Student: The target is a STAS-like domain-containing protein from Comamonadaceae, with this sequence: MTTSTFEFHMGKLETKMATRPNGQAFLEDVLVALSLYEEVVIDFADRAPTPSFADQCLGSLAAQLGLTAFKQRVKLKNVSPSARPLVKHVILSRAAIVSPDTAYS

The starting antibody Fv, numbered sequentially along each chain, is: VH: QVQLQESGAELMKPGASVKLSCKTSGYTYTSLWIEWLKQRPGHGLEWVGEIYLSNGDTKYNEKFKGRATFTADTSSNMAYMQLSSLTTEDSAIYYCARGILYGINIFAYWGQGTSVTVSS VL: DIVMTQSPSSLSVSAGEKVTLSCKSSQSLLNSKNQNNYLAWYQQKPGQAPKLLIYGASTRQSGVPDRFTGSGSGTDFTLTISSVQAEDLAVYYCQNTISPVATFGAGTKLELK

Predicted structure:
Amino acid sequence: MTTSTFEFHMGKLETKMATRPNGQAFLEDVLVALSLYEEVVIDFADRAPTPSFADQCLGSLAAQLGLTAFKQRVKLKNVSPSARPLVKHVILSRAAIVSPDTAYS
Amino acid sequence: QVQLQESGAELMKPGASVKLSCKTSGYTYTSLWIEWLKQRPGHGLEWVGEIYLSNGDTKYNEKFKGRATFTADTSSNMAYMQLSSLTTEDSAIYYCARGILYGINIFAYWGQGTSVTVSS
Amino acid sequence: DIVMTQSPSSLSVSAGEKVTLSCKSSQSLLNSKNQNNYLAWYQQKPGQAPKLLIYGASTRQSGVPDRFTGSGSGTDFTLTISSVQAEDLAVYYCQNTISPVATFGAGTKLELK
């Protein structure tokens, strides 16, 4: 398998991983990278995103891709232990919302 | 919505120096590199170089090395380009721009351009 | 440096016509590992800064009308405007995006008859 990978190094950026506007801006950047690369890696550098940032970027991305494509195309590295439950919850809950069958809930 | 605002037109004499400014706002997680480009009528666009806004790291096109100097003021989101020893060949519109992604030379955001005219 | 060659240098068309602009690079812009072509197209209207239209040879930037289509691979690329509008009058530039030194073509000027 030949892959092309783009890496976001969140520790090198001066922008805080906080707020929905920043999360939306990052989502747009990830979508551009996905249009140019088969795989995207997000290196959190052991920093924790806020819930609003994580939901707006990772949650929305999972909702757009669905869980299968998300797991195939998006890799998360160095998520701080304290943030892993938030990140997992946001991805899994938002990927499920994409399904038409969830409309019966 | 990254925005870039450049300084106003400059009328210069040969041998002088000029300092152009570029203010950026509307930050995203894309590139923090500020790109400088030169456009002369009939010669298209030339990349002059770039400066990393947060730490001042620079890269220059060899064609402009020693003639262009980039600086930045991180607290005000300002980048500057100084051109020295001006000649009539430096008469051009100079743009600042930002890339769509870090490390990718796809210029998604542009300033309005600064006209520099060098004449006797 | 990668030399970018555009043709024609100018053309004049009627509104509603389909146009095709050519861009050729002196070196391949294809990344064989991901099969992406690192080429961008820009539109520059009189008195304005360039505007990004297409990147990755064929991906439209947000807000760009779907009448603009980029295609090609390797060293040969095209920009197609399926039905030219009055607001499409501009100079169009292609750019290599694979090299650390960005280089542009000389541009193609599009005029209406």

Tutor: All structures and outcomes here are computed predictions, untested by experiment.

Student: What happens with T to G at heavy position 30 and Y to K at light position 55?

Tutor: The mutant ranks lower than the start. Heavy T30 makes a backbone hydrogen bond to target D29, and light Y55 rests on target V32 and L36. Lysine may suit that hydrophobic patch poorly, but the mutant cannot be placed reliably, and either replacement could be responsible.

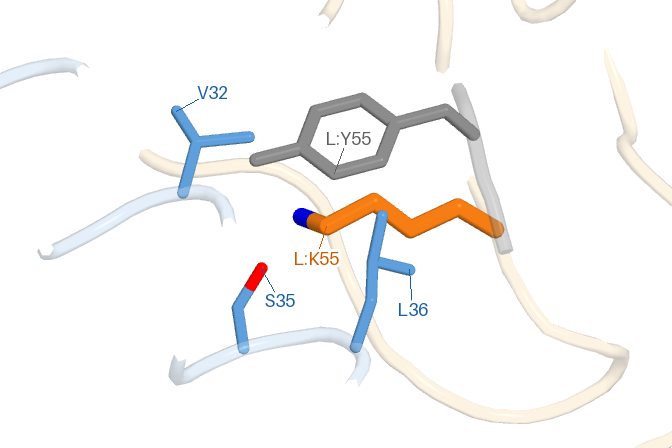
Y to K at light position 55 near target V32, S35 and L36, with the old side chain gray, the new one orange and the target's residues blue. These views use one predicted model apiece and draw its polar contacts as dashes; the description keeps to bonds found in a majority of the models.

Student: And N to W at light position 36, with Y to F at light position 55?

Tutor: Predicted affinity is lower. Light N36 lies against target L36 and hydrogen-bonds to its backbone. Tryptophan is much bulkier, and phenylalanine lacks tyrosine's hydroxyl, but with the pose uncertain, neither can be singled out.

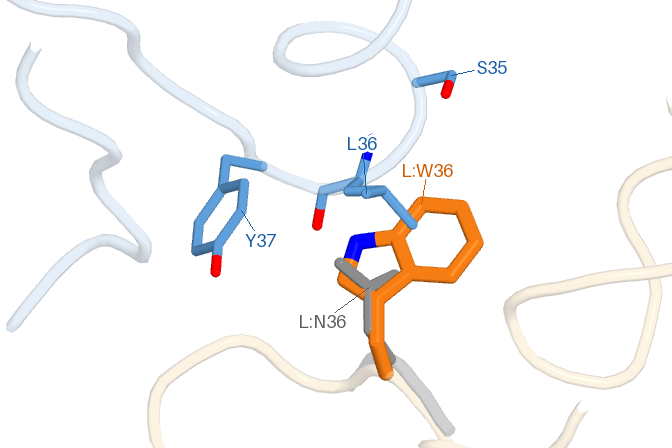
N to W at light position 36, with target S35, L36 and Y37.

Student: What about I to W at heavy position 100 and L to I at heavy position 101?

Tutor: That ranks far lower. In CDR-H3, I100 touches target V32, while L101 nestles among target F6, F8, D29, V32 and A33. Added bulk or shifted branching may spoil this fit, though no dependable pose shows how.

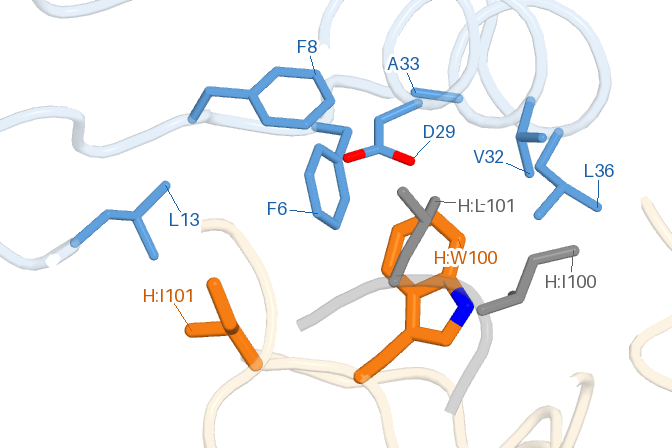
I to W at heavy position 100 and L to I at 101, overlaid on the earlier pose near target F6, F8, D29, V32 and A33.

Student: Y to E at heavy position 27?

Tutor: The modelled interaction gets weaker. The CDR-H1 tyrosine leans on target T15, whereas glutamate finds no lasting partner. New contacts elsewhere, including heavy Y102 with target F6 and light N34 with target E38, apparently do not compensate.

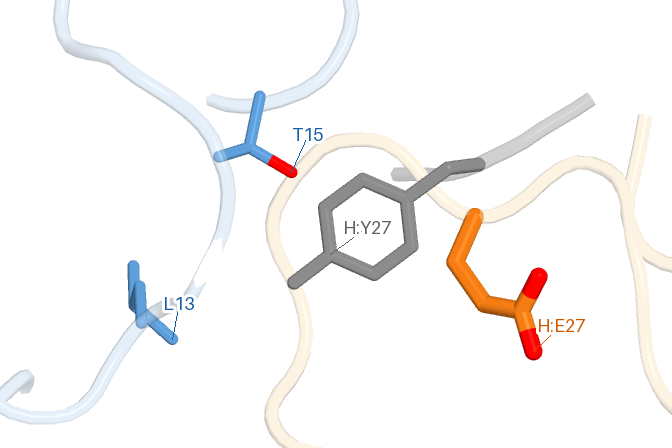
Y to E at heavy position 27, with target L13 and T15.

Student: How about L to S at heavy position 32, with Y to I at light position 55?

Tutor: The pair is predicted to be damaging, and its pose is unresolved. Heavy L32 only grazes target E14, so losing the light Y55 ring from target V32 and L36 is a plausible cause, though not an isolated one.

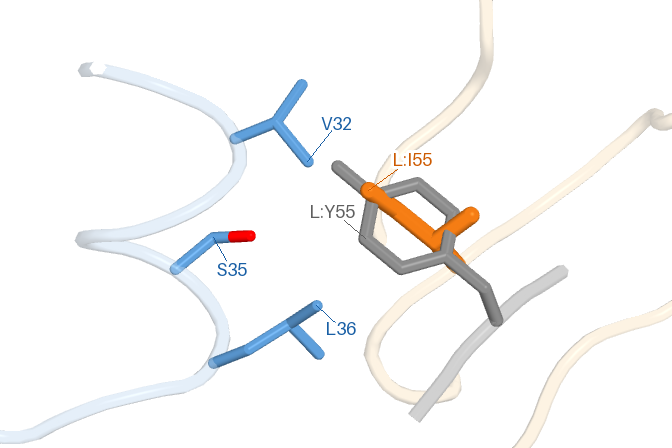
Y to I at light position 55, with target V32, S35 and L36.

Student: Y to S at heavy position 27, with L to R at heavy position 32?

Tutor: These are predicted to be tolerated, ranking about level with the start. Serine gives up target T15, and arginine, like leucine, just brushes target E14. Hydrogen bonds form from heavy S54 to target E14 and from light N31 to the target T3 backbone. The ring at 27 thus seems dispensable here, so glutamate's charge may have been its drawback.

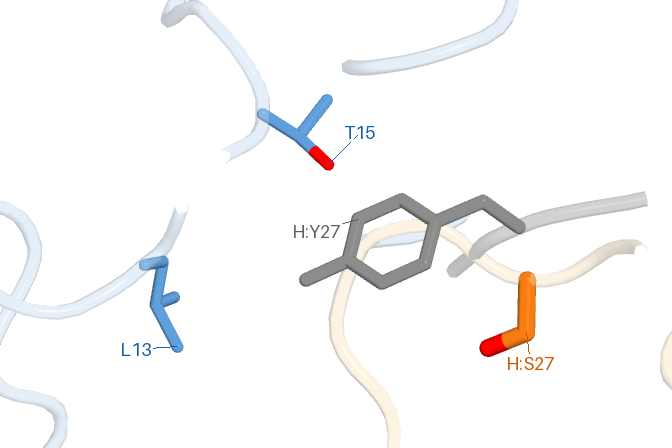
Y to S at heavy position 27, with target L13 and T15.

Student: What does N to K at light position 36 do?

Tutor: It ranks higher and becomes the running best. This CDR-L1 residue trades its contacts with target L36 for a hydrogen bond to the target S35 backbone, while heavy Y29 leaves target M10. Lysine's long, flexible amine may be well suited to reaching a backbone carbonyl at this helix end.

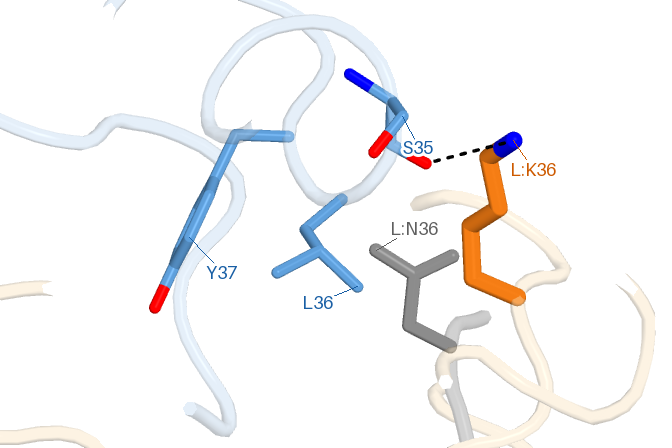
N to K at light position 36, with target S35, L36 and Y37.

Student: From there, Y to T at heavy position 29 and L to S at heavy position 101?

Tutor: Predicted affinity is far lower. Heavy Y29 sits against target L13 and F26, and heavy L101 fills the patch around target F6 and F8. Small polar residues probably cover both poorly, but no trustworthy pose emerges.

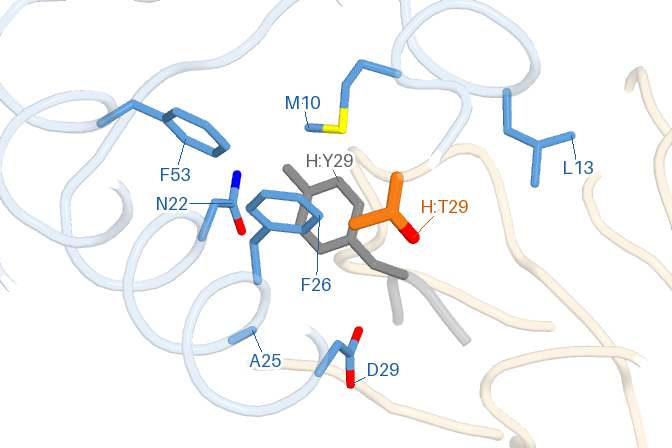
Y to T at heavy position 29, with target residues including L13 and F26.

Student: T to R at heavy position 30, with T to N at light position 59?

Tutor: The modelled interaction gets stronger, and both replacements join the running best. Contacts do not explain it: neither T30 nor R30 holds the target steadily at this stage, and light 59 only skims target S35 either way. Arginine might complement nearby acidic residues, but the credit cannot be divided.

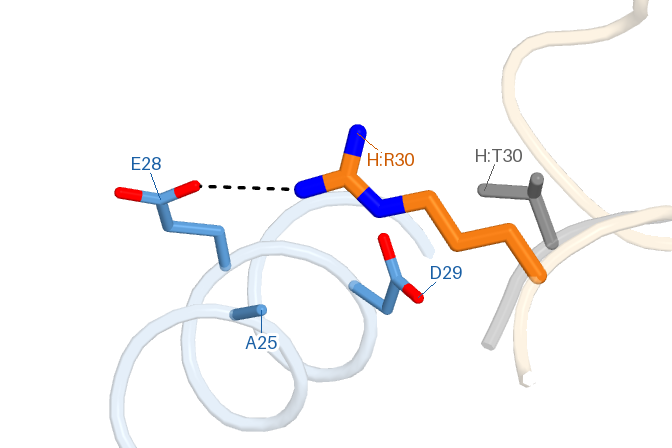
T to R at heavy position 30, with target A25, E28 and D29.

Student: And I to V at heavy position 100?

Tutor: The mutant ranks far lower. Valine still touches target V32, but heavy I104 loses target F6 and light Y55 loses target L36. This position may influence how the surrounding residues settle onto the target.

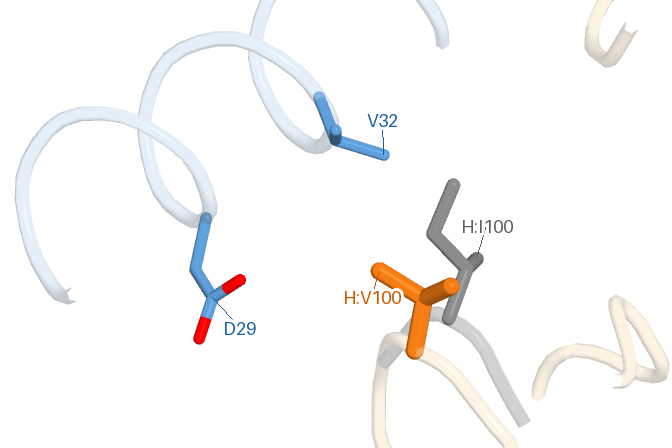
I to V at heavy position 100, with target D29 and V32.

Student: Y to F at light position 38?

Tutor: That is predicted to be advantageous, and it is carried into the running best. The CDR-L1 tyrosine touches target M1 and L36 and hydrogen-bonds to the L36 backbone. Phenylalanine lies against target L36 and Y37, perhaps fitting these hydrophobic neighbours better without the hydroxyl. Light K36 comes off target S35, but heavy Y102 gains target L13, light I98 gains target M1, and light N31 bonds to the target T3 backbone.

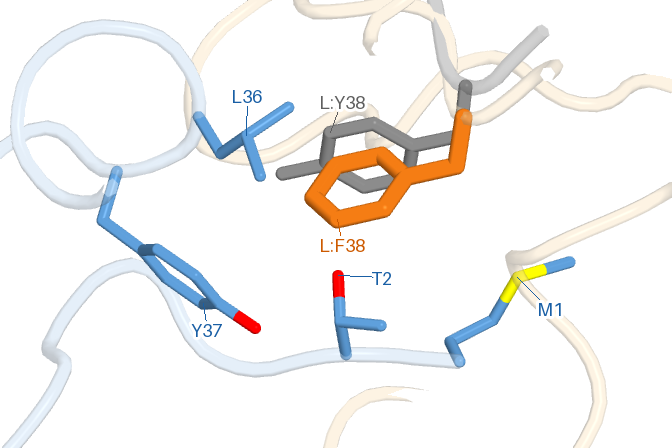
Y to F at light position 38, with target M1, T2, L36 and Y37.

Student: What about A to Q at heavy position 108 and P to L at light position 100?

Tutor: Predicted affinity is lower. Neither position, in CDR-H3 and CDR-L3 respectively, keeps contact with the target before or after. Heavy Y29 picks up target A25 and heavy Y102 loses target L13, suggesting an indirect effect through loop shape.

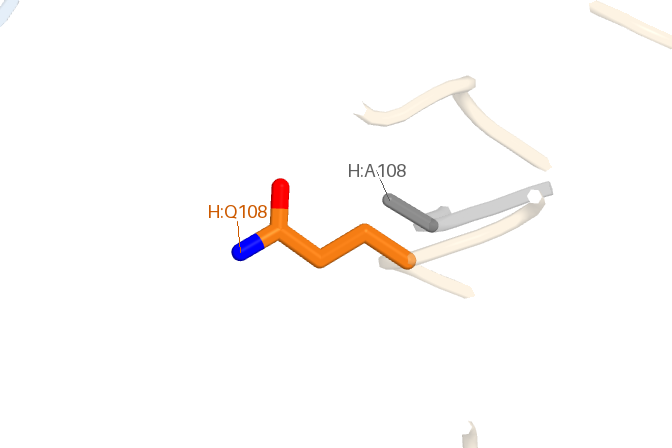
A to Q at heavy position 108, with no target residue close enough to draw.

Student: L to F at heavy position 101?

Tutor: The modelled interaction gets much weaker. Phenylalanine meets the same target residues, F6, F8, D29, V32 and A33, but neighbouring heavy Y102 loses target L13. The rigid ring probably fits less well than leucine, despite being hydrophobic.

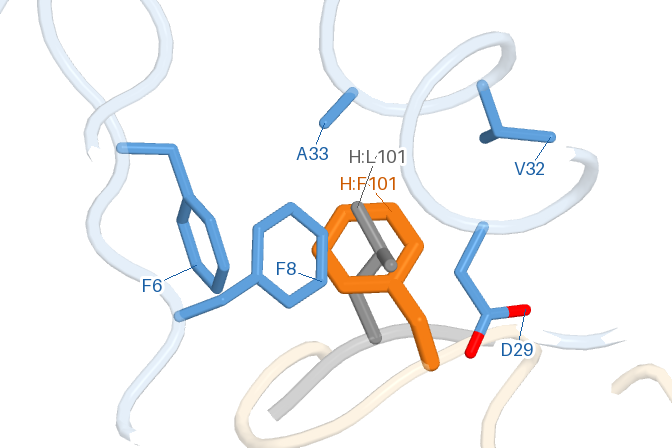
L to F at heavy position 101, with target F6, F8, D29, V32 and A33.

Student: Q to Y at light position 61?

Tutor: It ranks lower, although neither residue engages the target from this CDR-L2 position. Heavy R30, which in the running best now has a salt bridge with target E14, switches to target D29. Heavy Y29 gains target M10, and heavy Y102 loses target L13. Why those distant contacts move is unclear.

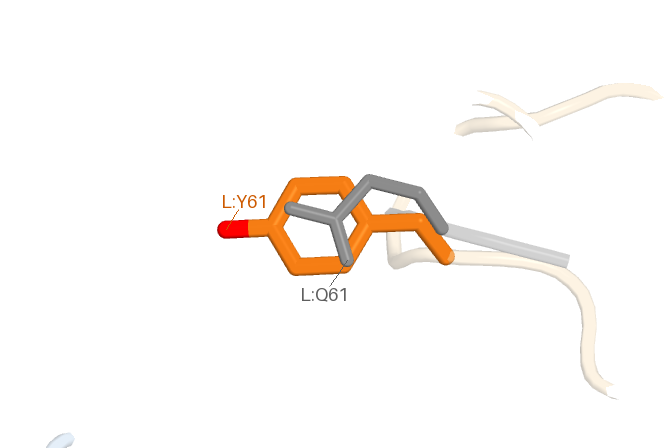
Q to Y at light position 61, with no target residue near enough to show.

Student: What does L to S at heavy position 101 do alone?

Tutor: It is predicted to be very damaging. Serine touches target D29 and V32 and hydrogen-bonds to the D29 backbone, but gives up F6, F8 and A33. Heavy R30 again switches to target D29, and light Y55 loses target L36. A hydrogen bond seems a poor exchange for leucine's hydrophobic fit.

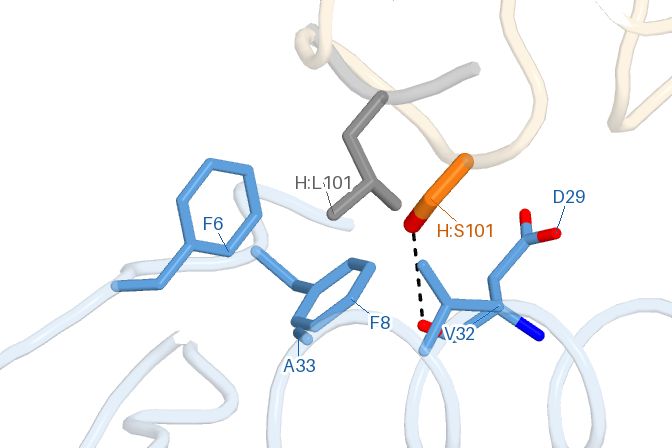
L to S at heavy position 101, with target F6, F8, D29, V32 and A33.

Student: I to P at heavy position 100?

Tutor: Predicted affinity is about unchanged, so the running best keeps isoleucine. Proline holds target V32 and adds D29, while heavy L101 loses target D29 and heavy R30 loses target E14. Since valine fares so much worse, size alone is no explanation; loop conformation may matter.

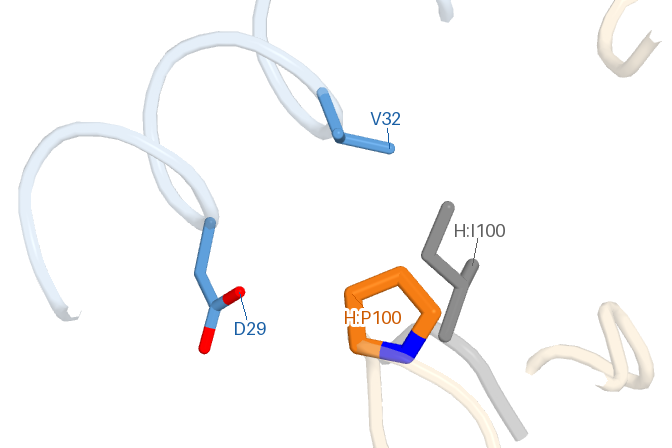
I to P at heavy position 100, with target D29 and V32.

Student: R back to T at heavy position 30, with T to V at light position 97?

Tutor: This ranks far lower. Arginine's packing and salt bridge with target E14 give way to threonine's glancing contact with target D29. Light 97 has no stable target contact either way, yet light I98 loses target M1 and heavy Y102 loses target L13. Other mutants tolerate losing that bridge, so it may not be the whole cause.

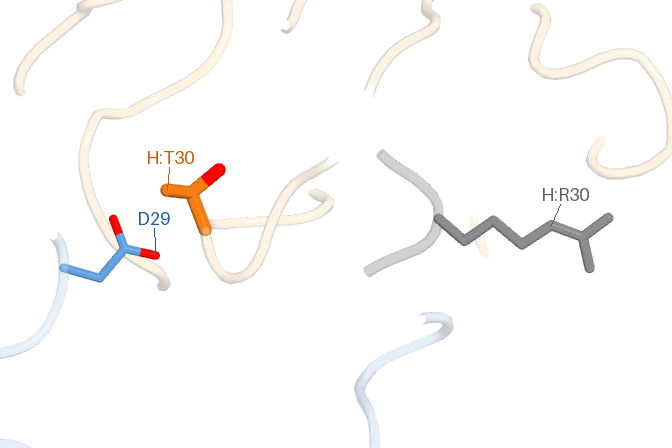
R to T at heavy position 30 near target D29, with the old binder overlaid on the new pose.

Student: Y to K at heavy position 102?

Tutor: It is predicted to be tolerated, ranking about the same, and is not kept. Tyrosine's packing on target L13 gives way to a salt bridge with target E14, which heavy R30 releases. Heavy I100 gains target D29, and light Y55 loses target L36. The gains and losses seem to balance.

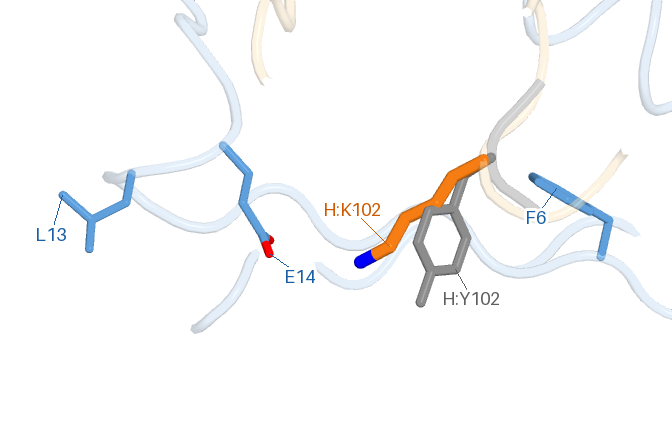
Y to K at heavy position 102, with target F6, L13 and E14.

Student: Which design is best overall?

Tutor: The one with N to K at light 36, T to R at heavy 30, T to N at light 59 and Y to F at light 38. It ranks far higher than the start, with moderate confidence in its predicted interface. Its sequence is: VH: QVQLQESGAELMKPGASVKLSCKTSGYTYRSLWIEWLKQRPGHGLEWVGEIYLSNGDTKYNEKFKGRATFTADTSSNMAYMQLSSLTTEDSAIYYCARGILYGINIFAYWGQGTSVTVSS VL: DIVMTQSPSSLSVSAGEKVTLSCKSSQSLLNSKNQKNFLAWYQQKPGQAPKLLIYGASNRQSGVPDRFTGSGSGTDFTLTISSVQAEDLAVYYCQNTISPVATFGAGTKLELK

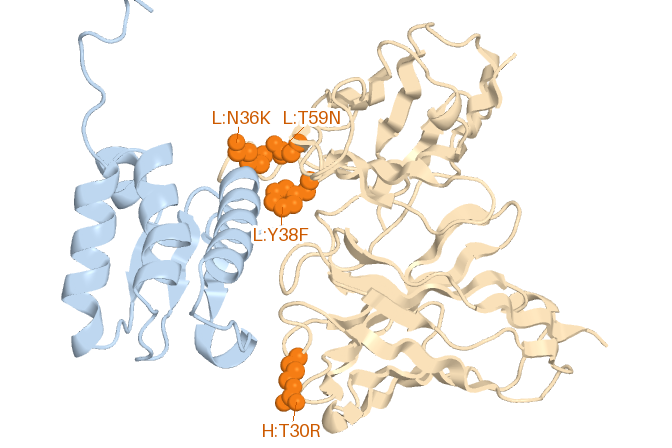
The whole final complex, target pale blue and binder pale orange, with side chains that differ from the start as orange spheres.

Student: So what does this target want from a binder?

Tutor: The predictions favor a well-fitted hydrophobic centre: leucine at heavy 101 against target F6, F8, V32 and A33, isoleucine or proline at heavy 100 on target V32, and heavy I104 on target F6 and Y37. Beside it, they favor phenylalanine at light 38 on target L36 and Y37. Light Y55 covers target V32 and L36 and looks worth keeping, though it is never replaced alone.

Around the edge, they favor lysine at light 36, which ends up against target L36, and a positive residue near target E14, supplied by heavy R30. Heavy 102 accepts tyrosine or lysine. Hydrogen bonds from heavy S31, light N31 and light N34 hold the target backbone at K12, T3 and L36, respectively.

They disfavor serine or phenylalanine at heavy 101, valine at heavy 100 and glutamate at heavy 27, and they caution against assuming that positions away from the target, such as light 61, are free to change.